# Substitutions in a minibinder against a Treponema Impact N-terminal domain-containing protein

The target is the Impact N-terminal domain-containing protein from Treponema.

Target sequence: MEVLTKYVKFEETIKGSRFLSELIPCSSQAQAREILKAQKAKYADATHVVHAFITGNGAEVKGMSDDGEPSGTAGRPALDVLSGRGCTNLILTITRWFGGTLLGTGGLVKAYGNGAKGVIAAANEEGAFQPLVAKRAFTFNADYSLLKPIKNLMESGNFHFWNVKEDFGTEVTLTGEIQADEYETFASKLKDLSNGKINL

Starting binder sequence: MKKRFTDEELSALAKYFKERLPNVKRIDAYYFEEDGEIYFAFEVIKEDGSGVLLKLEDYEGPLSEEEKEEILEKLREKAR

A model of the two together, with the target as the first chain:
């Protein structure tokens, strides 16, 4: 299972209609809806803004829309292509500006499927997909005398952290996320470093 | 004004149903928009890779235990 880590786009013109396919990182259906709303506002002059999204660590939450295209001609083709990539935590929007030539239902299915394939290919080429890494949250308080040894441990290169924050009060409060399979080793080293005072 | 499921609720329901359907590869939760209305569905993915969809047209969240049993029976029929 891989996740999208950055924005990617792909654009093509088919029989005068312009199709802009965009992959945007997101982590929930609520966020996907916010992004879709923003995309529709950004492309208010477009004929359609079709979407497909996948979230959940097992890619188990999905959504789609045709946004005024004939039913089944846009969102489903896009989602089927996206589902076949083995990815999660993204929304695909495909924005169409009508170019005066009708494509028919079969042509629409092909156009939206090709848009999804094209932006996925671009994402692969740009290295935009990365393995899903399980993360585990931590929080602990440390005496100021331990801050330097703790930072040395965290910067040693043996651990992978995200969103580390330091809150300076009577003690330093450290919060963040660590790669889940590194948590127990980190907890053990913190306990040793603090003579048993820090217990995750 | 329609009630909505959160991602956590949908994931938990997918897991709940998957655990109770032994020959199912996975269950995906879906969020549709049709004609300005929002709908939820589950797709049963069988071990052979084929999928069937069950729309939740008659349900508003959160689901009662009775509603879960109704949906489970419908999913069981679609799974075979």
């Amino acid at each position: 299972m891989e996740v999208l880590t950055k924005y990617v786009k792909f654009e093509e013109t088919i029989k005068g209609s312009r199709f802009l396919s965009e992959l945007i990182p997101c982590s929930s259906q609520a966020q996907a809806r916010e992004i879709l709303k923003a995309q529709k506002a950004k492309y208010a002059d477009a004929t359609h803004v079709v979407h497909a999204f996948i979230t959940g660590n097992g890619a188990e939450v999905k959504g789609m829309s045709d946004d005024g295209e004939p039913s089944g001609t846009a969102g489903r083709p896009a989602l089927d292509v996206l589902s076949g990539r083995g990815c999660t935590n993204l929304i695909l929007t495909i924005t169409r500006w009508f170019g005066g030539t009708l494509l028919g239902t079969g042509g629409l299915v092909k156009a939206y499927g090709n848009g999804a394939k094209g932006v996925i290919a671009a994402a692969n080429e740009e290295g935009a997909f990365q393995p899903l890494v399980a993360k585990r949250a931590f929080t602990f308080n440390a005496d100021y005398s331990l801050l330097k040894p703790i930072k040395n441990l965290m910067e040693s290169g043996n651990f992978h952290f995200w969103n580390v924050k330091e809150d300076f009060g009577t003690e330093v409060t450290l919060t963040g996320e660590i790669q889940a399979d590194e948590y127990e080793t980190f907890a053990s080293k913190l306990k040793d470093l603090s003579n048993g005072k820090i217990n995750l | 004004m329609k009630k909505r499921f959160t991602d956590e609720e949908l994931s938990a329901l997918a897991k709940y149903f998957k655990e109770r359907l032994p020959n199912v590869k996975r269950i995906d939760a879906y969020y549709f928009e049709e004609d300005g209305e929002i709908y939820f569905a589950f797709e049963v993915i069988k071990e052979d890779g084929s999928g069937v969809l069950l729309k939740l047209e008659d349900y508003e969240g959160p689901l009662s235990e009775e509603e879960k049993e109704e949906i489970l029976e419908k999913l069981r029929e679609k799974a075979r």

All structures and effects on binding described here are computed predictions, not measurements.

## D7E

What happens when Asp7, in the binder's first helix, is lengthened to glutamate?

Predicted affinity is about the same, and the starting design is retained. Glu7 still lies against target Ser28 and hydrogen-bonds to Thr55 and the Gln29 backbone. It gives up its other contacts with Gln29 but reaches the backbone of target Gly56, apparently an even trade.

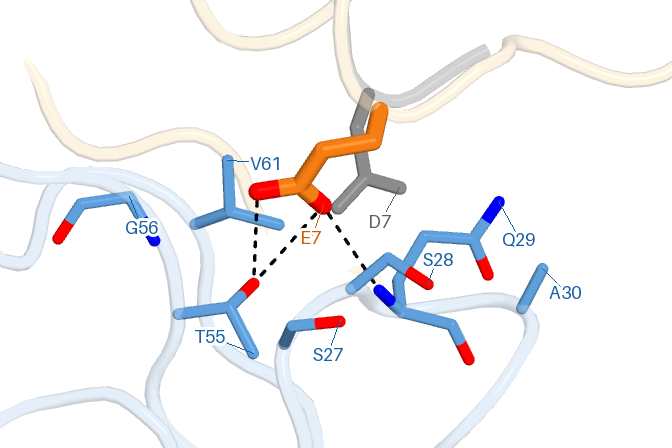
D7E, with the old side chain gray, the new one orange and target residues, including Ser28, Gln29, Thr55 and Gly56, blue. The close-ups each come from a single predicted structure, whose polar contacts are dashed; the description keeps to bonds found in a majority of the models.

## D28A

How does the complex respond to alanine in place of Asp28, on the binder's first strand?

The modelled interaction is essentially unchanged, and the substitution is not kept. The salt bridge to target Lys62 disappears, though Ala28 touches both Lys62 and Glu60. Elsewhere, binder Tyr30 gains a hydrogen bond to target Arg76, binder Asp7 loses its bond to Thr55, and binder Arg26 no longer sits near the like charge of Lys62. These shifts may cancel out.

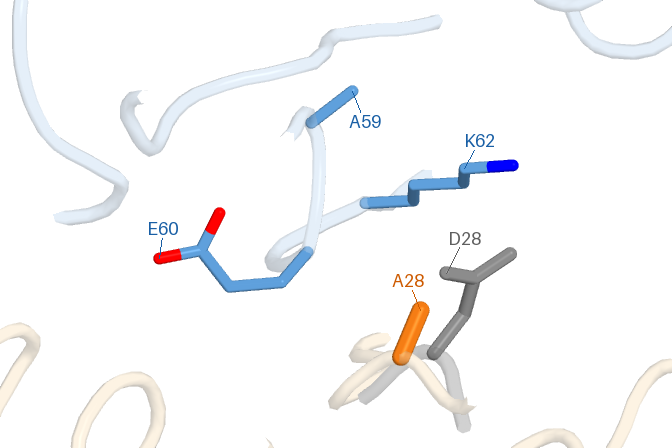
D28A beside target Ala59, Glu60 and Lys62.

## Y31E

What follows when Tyr31, further along that strand, becomes glutamate?

The result is a predicted gain, making this variant the best design so far. Tyrosine rested against target Arg33, Phe53 and Gly63. Glutamate keeps the Phe53 contact, forms a salt bridge with Arg33 and hydrogen-bonds to Gln29. Backbone pairing with target Lys62 persists, and binder Glu31 and Glu33 now pair with target Met64 as well. An acid probably suits this site because it complements the arginine's charge and lets the strands pair further.

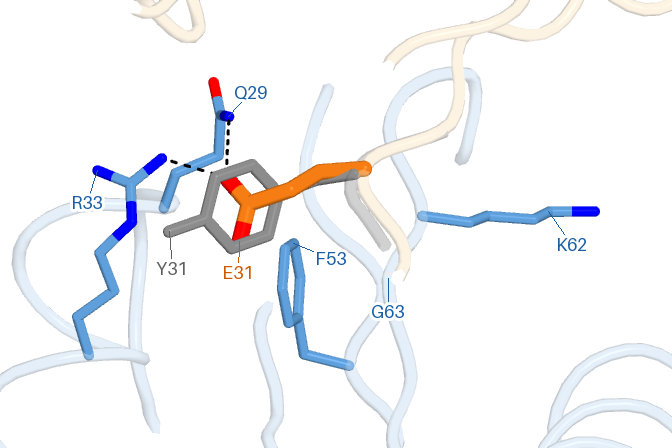
Y31E among target Gln29, Arg33, Phe53, Lys62 and Gly63.

## A29L

What does leucine do in place of the binder's first-strand Ala29?

It brings a large predicted loss, so alanine stays. Ala29 hydrogen-bonds through its backbone to the backbones of target Glu60 and Lys62. With leucine, the binder cannot be placed reliably on the target, leaving no new contacts to interpret. One possibility is that the bulkier side chain has no room where the strands meet.

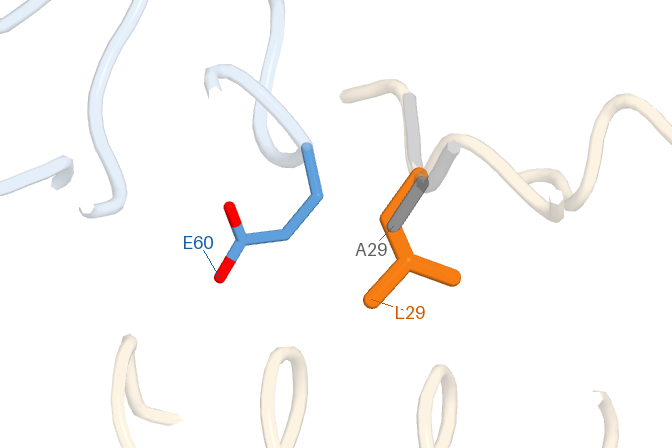
A29L next to target Glu60.

## D7E

With Glu31 now in the binder, what is the effect of changing Asp7 to glutamate?

Again there is no appreciable predicted change, and Asp7 remains. Glu7 preserves the contacts with target Ser28, Gln29 and Thr55 and adds a hydrogen bond to the Gly56 backbone. The site seems to accept either acid, and an added bond need not improve a design.

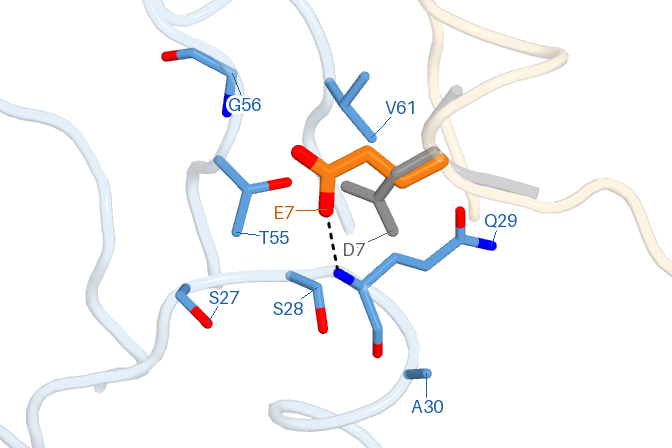
D7E near target Ser28, Gln29, Thr55 and Gly56.

## A29K

How does the binder fare with lysine replacing Ala29?

The modelled interaction gets weaker, and the variant is set aside. Lys29 maintains the backbone pairing and touches target Val61, while binder Glu33 gains a salt bridge to target Lys40. However, binder Arg4, Phe5 and Asp7 lose contacts with target Arg33, Gln29 and Ser28, respectively. Together with the leucine result, this suggests that a large side chain here disturbs how the binder sits.

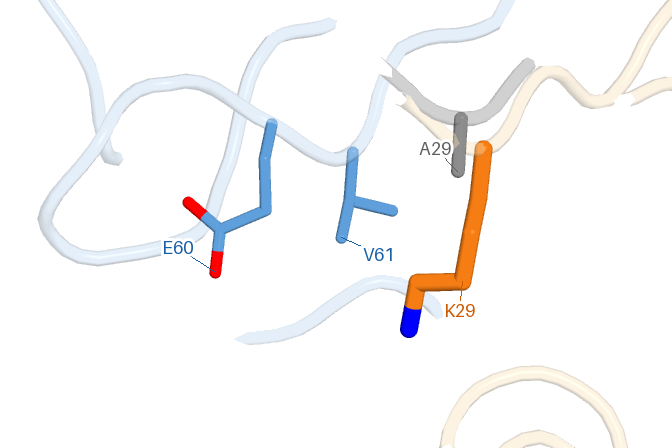
A29K alongside target Glu60 and Val61.

## F40L

What comes of exchanging Phe40, on the binder's second strand, for leucine?

The substitution is predicted to destabilize the complex severely and is dropped. Phe40 only grazes target Gln29 and Arg33, yet the leucine variant yields no dependable bound arrangement. Such light contacts do not explain so large an effect. The ring may instead support the binder's own fold beneath the interface.

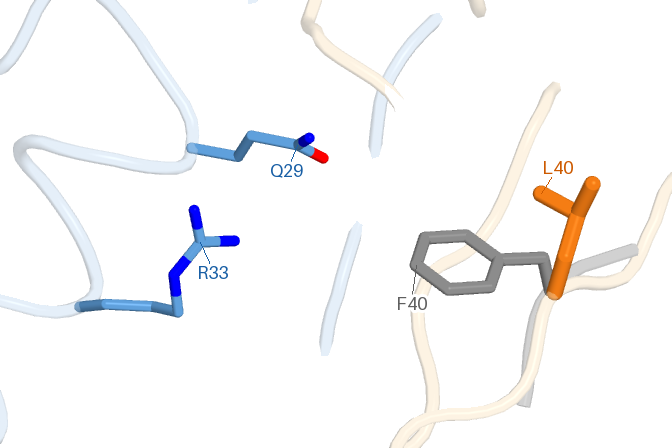
F40L with target Gln29 and Arg33.

## Y30I

What happens when isoleucine takes the place of Tyr30 in the binder's first strand?

Predicted affinity is higher, and Y30I/Y31E becomes the best design so far. Tyrosine lay against target Lys62 and Leu79, whereas isoleucine touches only Lys62 in this model. Binder Arg26 gains hydrogen bonds to the backbones of target Gly58 and Ala59. Target Gln29 now bonds to the side chain of binder Asp7 instead of its backbone, and loses its bond to Glu31. Beta-branched residues favor strands, so the benefit may come from a better-ordered binding strand.

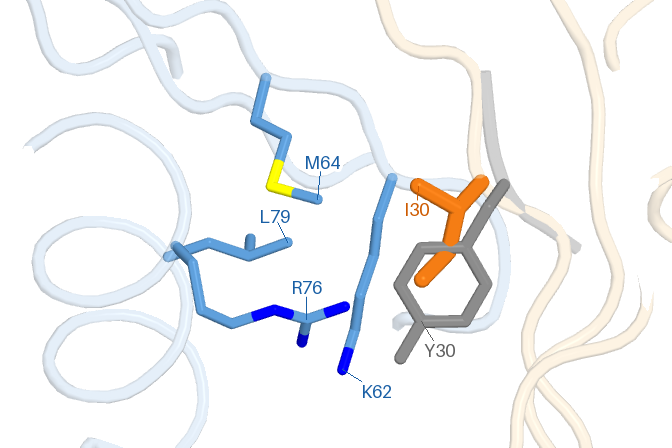
Y30I amid target Lys62, Met64, Arg76 and Leu79.

## E67D

What is the result of shortening Glu67, in the binder's second helix, to aspartate?

Predicted binding holds level, and Glu67 is retained. Neither residue makes lasting contact with the target, and the charge is preserved, so the interface has little reason to respond.

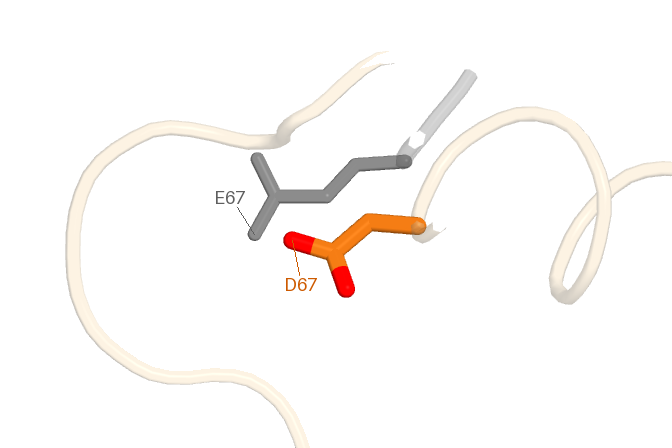
E67D, with no target residue close enough to be drawn.

## I38Q

How does a polar glutamine compare with Ile38 on the binder's second strand?

The two are predicted to bind about equally well, so Ile38 stays. Neither side chain engages the target consistently, which probably explains why the change in polarity is tolerated.

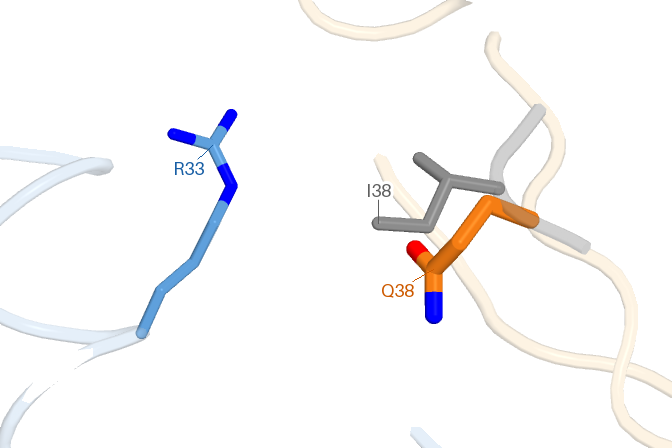
I38Q with target Arg33.

## F32I

What does replacing the binder's first-strand Phe32 with isoleucine do?

It is predicted to stabilize the complex, and the best design so far is now Y30I/Y31E/F32I. Both side chains rest on target Met64, so the differences lie with their neighbors. Binder Glu33 now touches target Ser65 and binder Glu34 hydrogen-bonds to target Ser71, although Glu31 loses contact with target Phe53. As at position 30, a beta-branched residue may help the strand settle along the target.

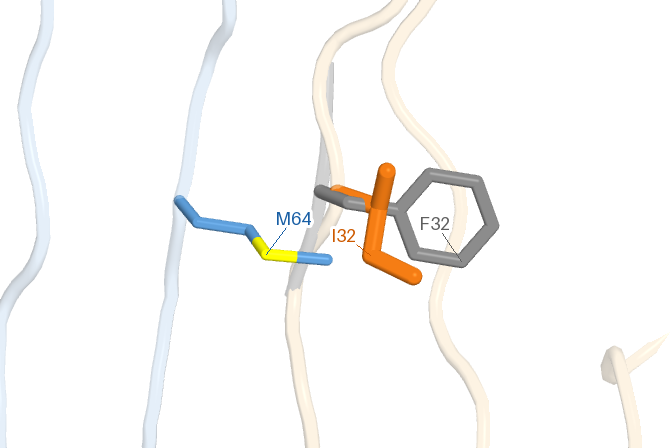
F32I against target Met64.

## D28R

What happens if the binder's Asp28 becomes arginine?

Predicted affinity is much lower, and aspartate is kept. Arg28 still touches target Glu60 and Lys62, but the salt bridge with Lys62 gives way to adjacent positive charges. Binder Arg26 also loses its hydrogen bonds to target Gly58 and Ala59. Since alanine was tolerated in the starting design, the added charge or bulk is a likelier cause than the missing salt bridge alone.

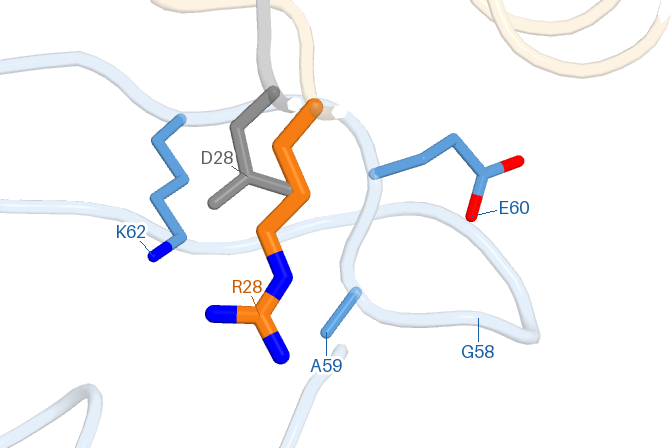
D28R near target Gly58, Ala59, Glu60 and Lys62.

## I30F

How does phenylalanine perform in place of the binder's Ile30?

There is no clear predicted gain or loss, and isoleucine remains. In the best design so far, Ile30 touches both Lys62 and Leu79 of the target, and the ring extends this to Met64 and Arg76. Binder Glu31 regains contact with target Phe53, while binder Glu34 loses its bond to Ser71. The broader packing may be offset by a poorer fit further along the strand.

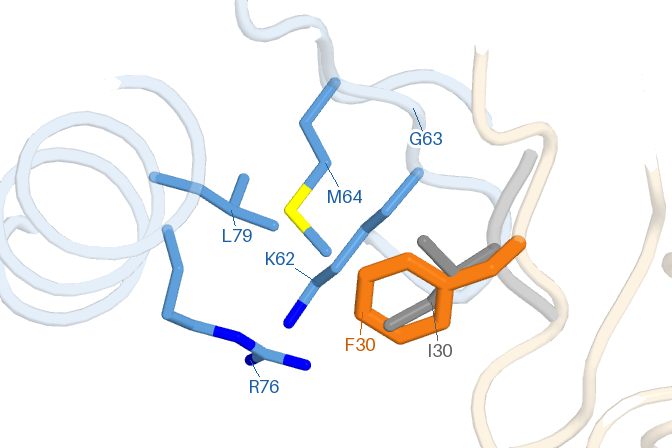
I30F among target Lys62, Met64, Arg76 and Leu79.

## E31Y

With Ile30 and Ile32 in place, what follows from returning the binder's Glu31 to tyrosine?

The modelled interaction gets far weaker, so Glu31 stays. Backbone pairing with target Lys62 and Met64 survives and the ring touches Gln29, but the salt bridge to Arg33 is gone. Binder Glu34 also loses its bond to target Ser71, and a new salt bridge from binder Glu33 to target Lys40 does not compensate. Both directions of this swap point to the value of a negative charge facing Arg33.

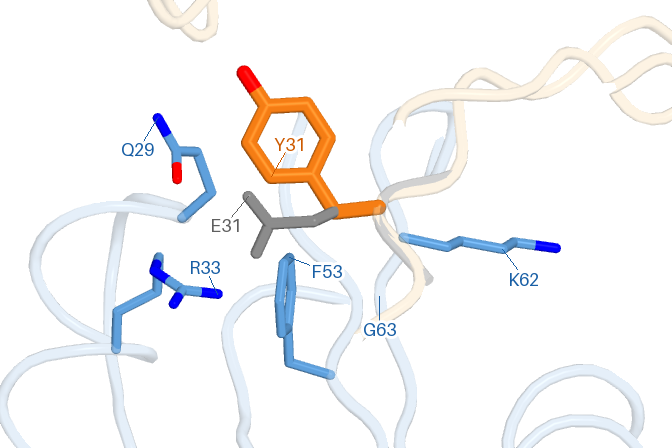
E31Y with target Gln29, Arg33, Phe53 and Lys62.

## S11N

What is the effect of asparagine in place of Ser11, in the binder's first helix?

A large predicted loss follows, and serine is retained. Ser11 both touches and hydrogen-bonds to target Glu60, whereas Asn11 only touches it. Binder Arg4 stops packing against target Arg33 and binder Asp7 loses a bond to Gln29, although Glu33 gains a salt bridge to target Lys40. The short hydroxyl side chain seems to fit a gap where a larger amide displaces the helix.

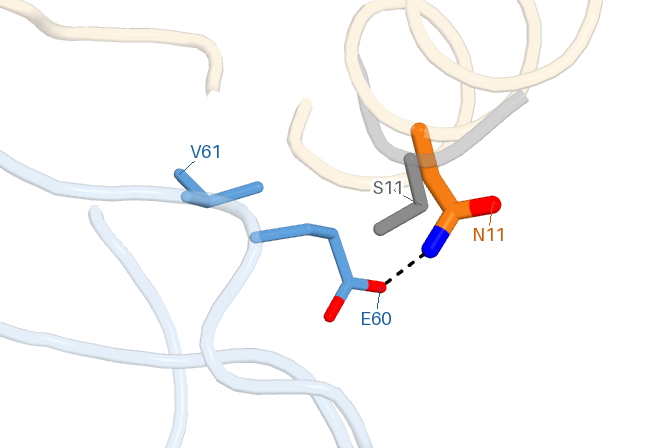
S11N beside target Glu60 and Val61.

## R26K

How does lysine compare with Arg26 on the binder's first strand?

Predicted affinity scarcely moves, and the substitution is not carried forward. Lysine also hydrogen-bonds to the backbones of target Gly58 and Ala59, and likewise sits near the positive Lys62. Either long hydrogen-bond donor appears able to reach this target loop.

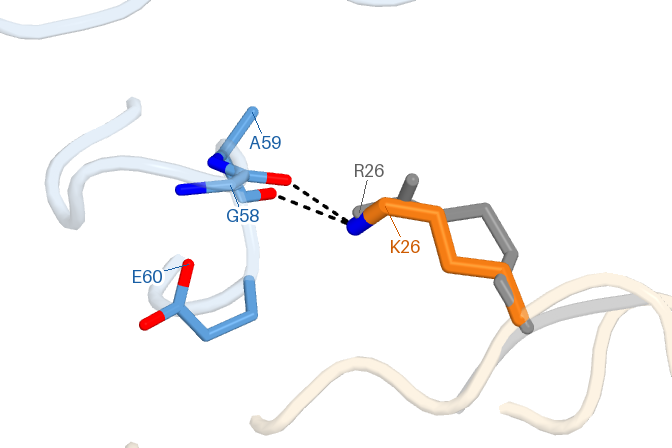
R26K next to target Gly58, Ala59 and Glu60.

## E34F

What happens when the binder's first-strand Glu34 becomes phenylalanine?

This is predicted to destabilize the complex, so glutamate is kept. Glu34 hydrogen-bonds to target Ser71 despite lying near the negative Asp66. Phe34 removes that charge conflict but finds no steady partner, while binder Glu31 regains contact with target Phe53. The polar contact may be worth more than the repulsion costs, although I30F lost the same bond without a clear penalty.

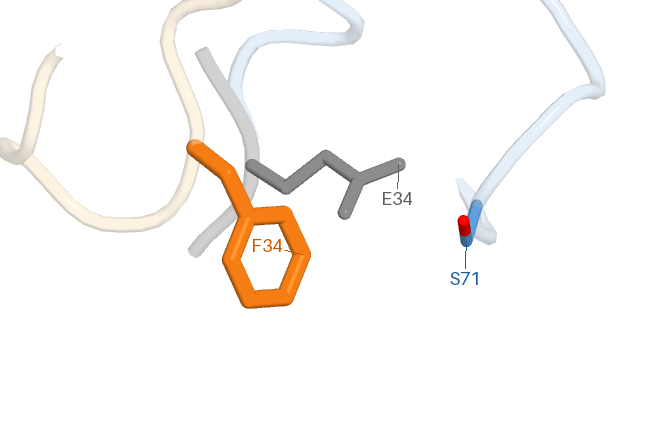
E34F with target Ser71.

## R26L

What does leucine do in place of the binder's Arg26?

Predicted affinity is lower, and arginine stays. Leucine removes the positive charge near target Lys62, but its side chain cannot hydrogen-bond to Gly58 or Ala59 and makes no persistent target contact. Read alongside the lysine variant, this suggests that reach and hydrogen bonding matter here.

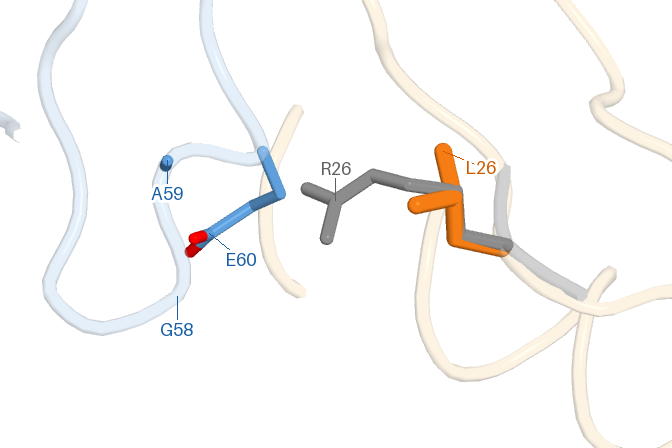
R26L with target Gly58, Ala59 and Glu60.

## The resulting design and what the target wants

The best design overall is Y30I/Y31E/F32I, with a large predicted gain over the start and a confidently modelled interface.

Final binder sequence: MKKRFTDEELSALAKYFKERLPNVKRIDAIEIEEDGEIYFAFEVIKEDGSGVLLKLEDYEGPLSEEEKEEILEKLREKAR

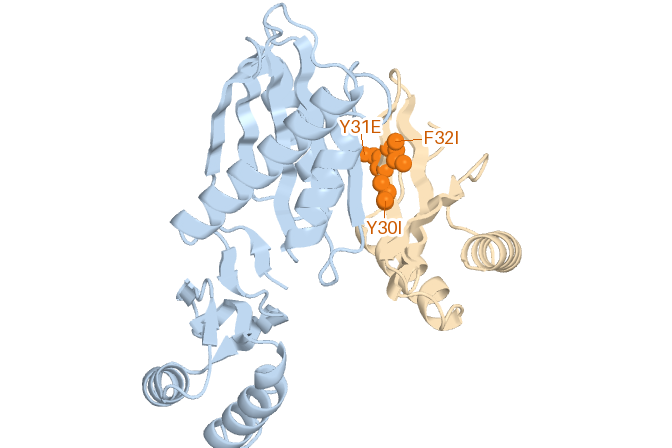
The whole final complex, with the target pale blue, the binder pale orange and the side chains changed by Y30I/Y31E/F32I as orange spheres.

The predictions favor a binder strand whose positions 29, 31 and 33 pair with the backbone of target Glu60, Lys62 and Met64. Along it, they favor a small alanine at 29, glutamate at 31 facing target Arg33, and isoleucine at 32 against Met64. Position 30 suits a hydrophobic isoleucine or phenylalanine near target Lys62 and Leu79. On either side, arginine or lysine at 26 reaches the target's Gly58 and Ala59, and glutamate at 34 reaches Ser71. Position 28 accepts aspartate or, at least in the starting design, alanine.

Beyond that strand, the models favor either acid at binder position 7, beside target Gln29 and Thr55, serine at 11 for target Glu60, and phenylalanine at 40. Binder Glu43 also forms a salt bridge with target Arg76, though no variant tests it.

The predictions argue against bulk at binder position 29, arginine at 28, tyrosine at 31, asparagine at 11, leucine at 40, and hydrophobic replacements for the hydrogen-bonding side chains at 26 and 34.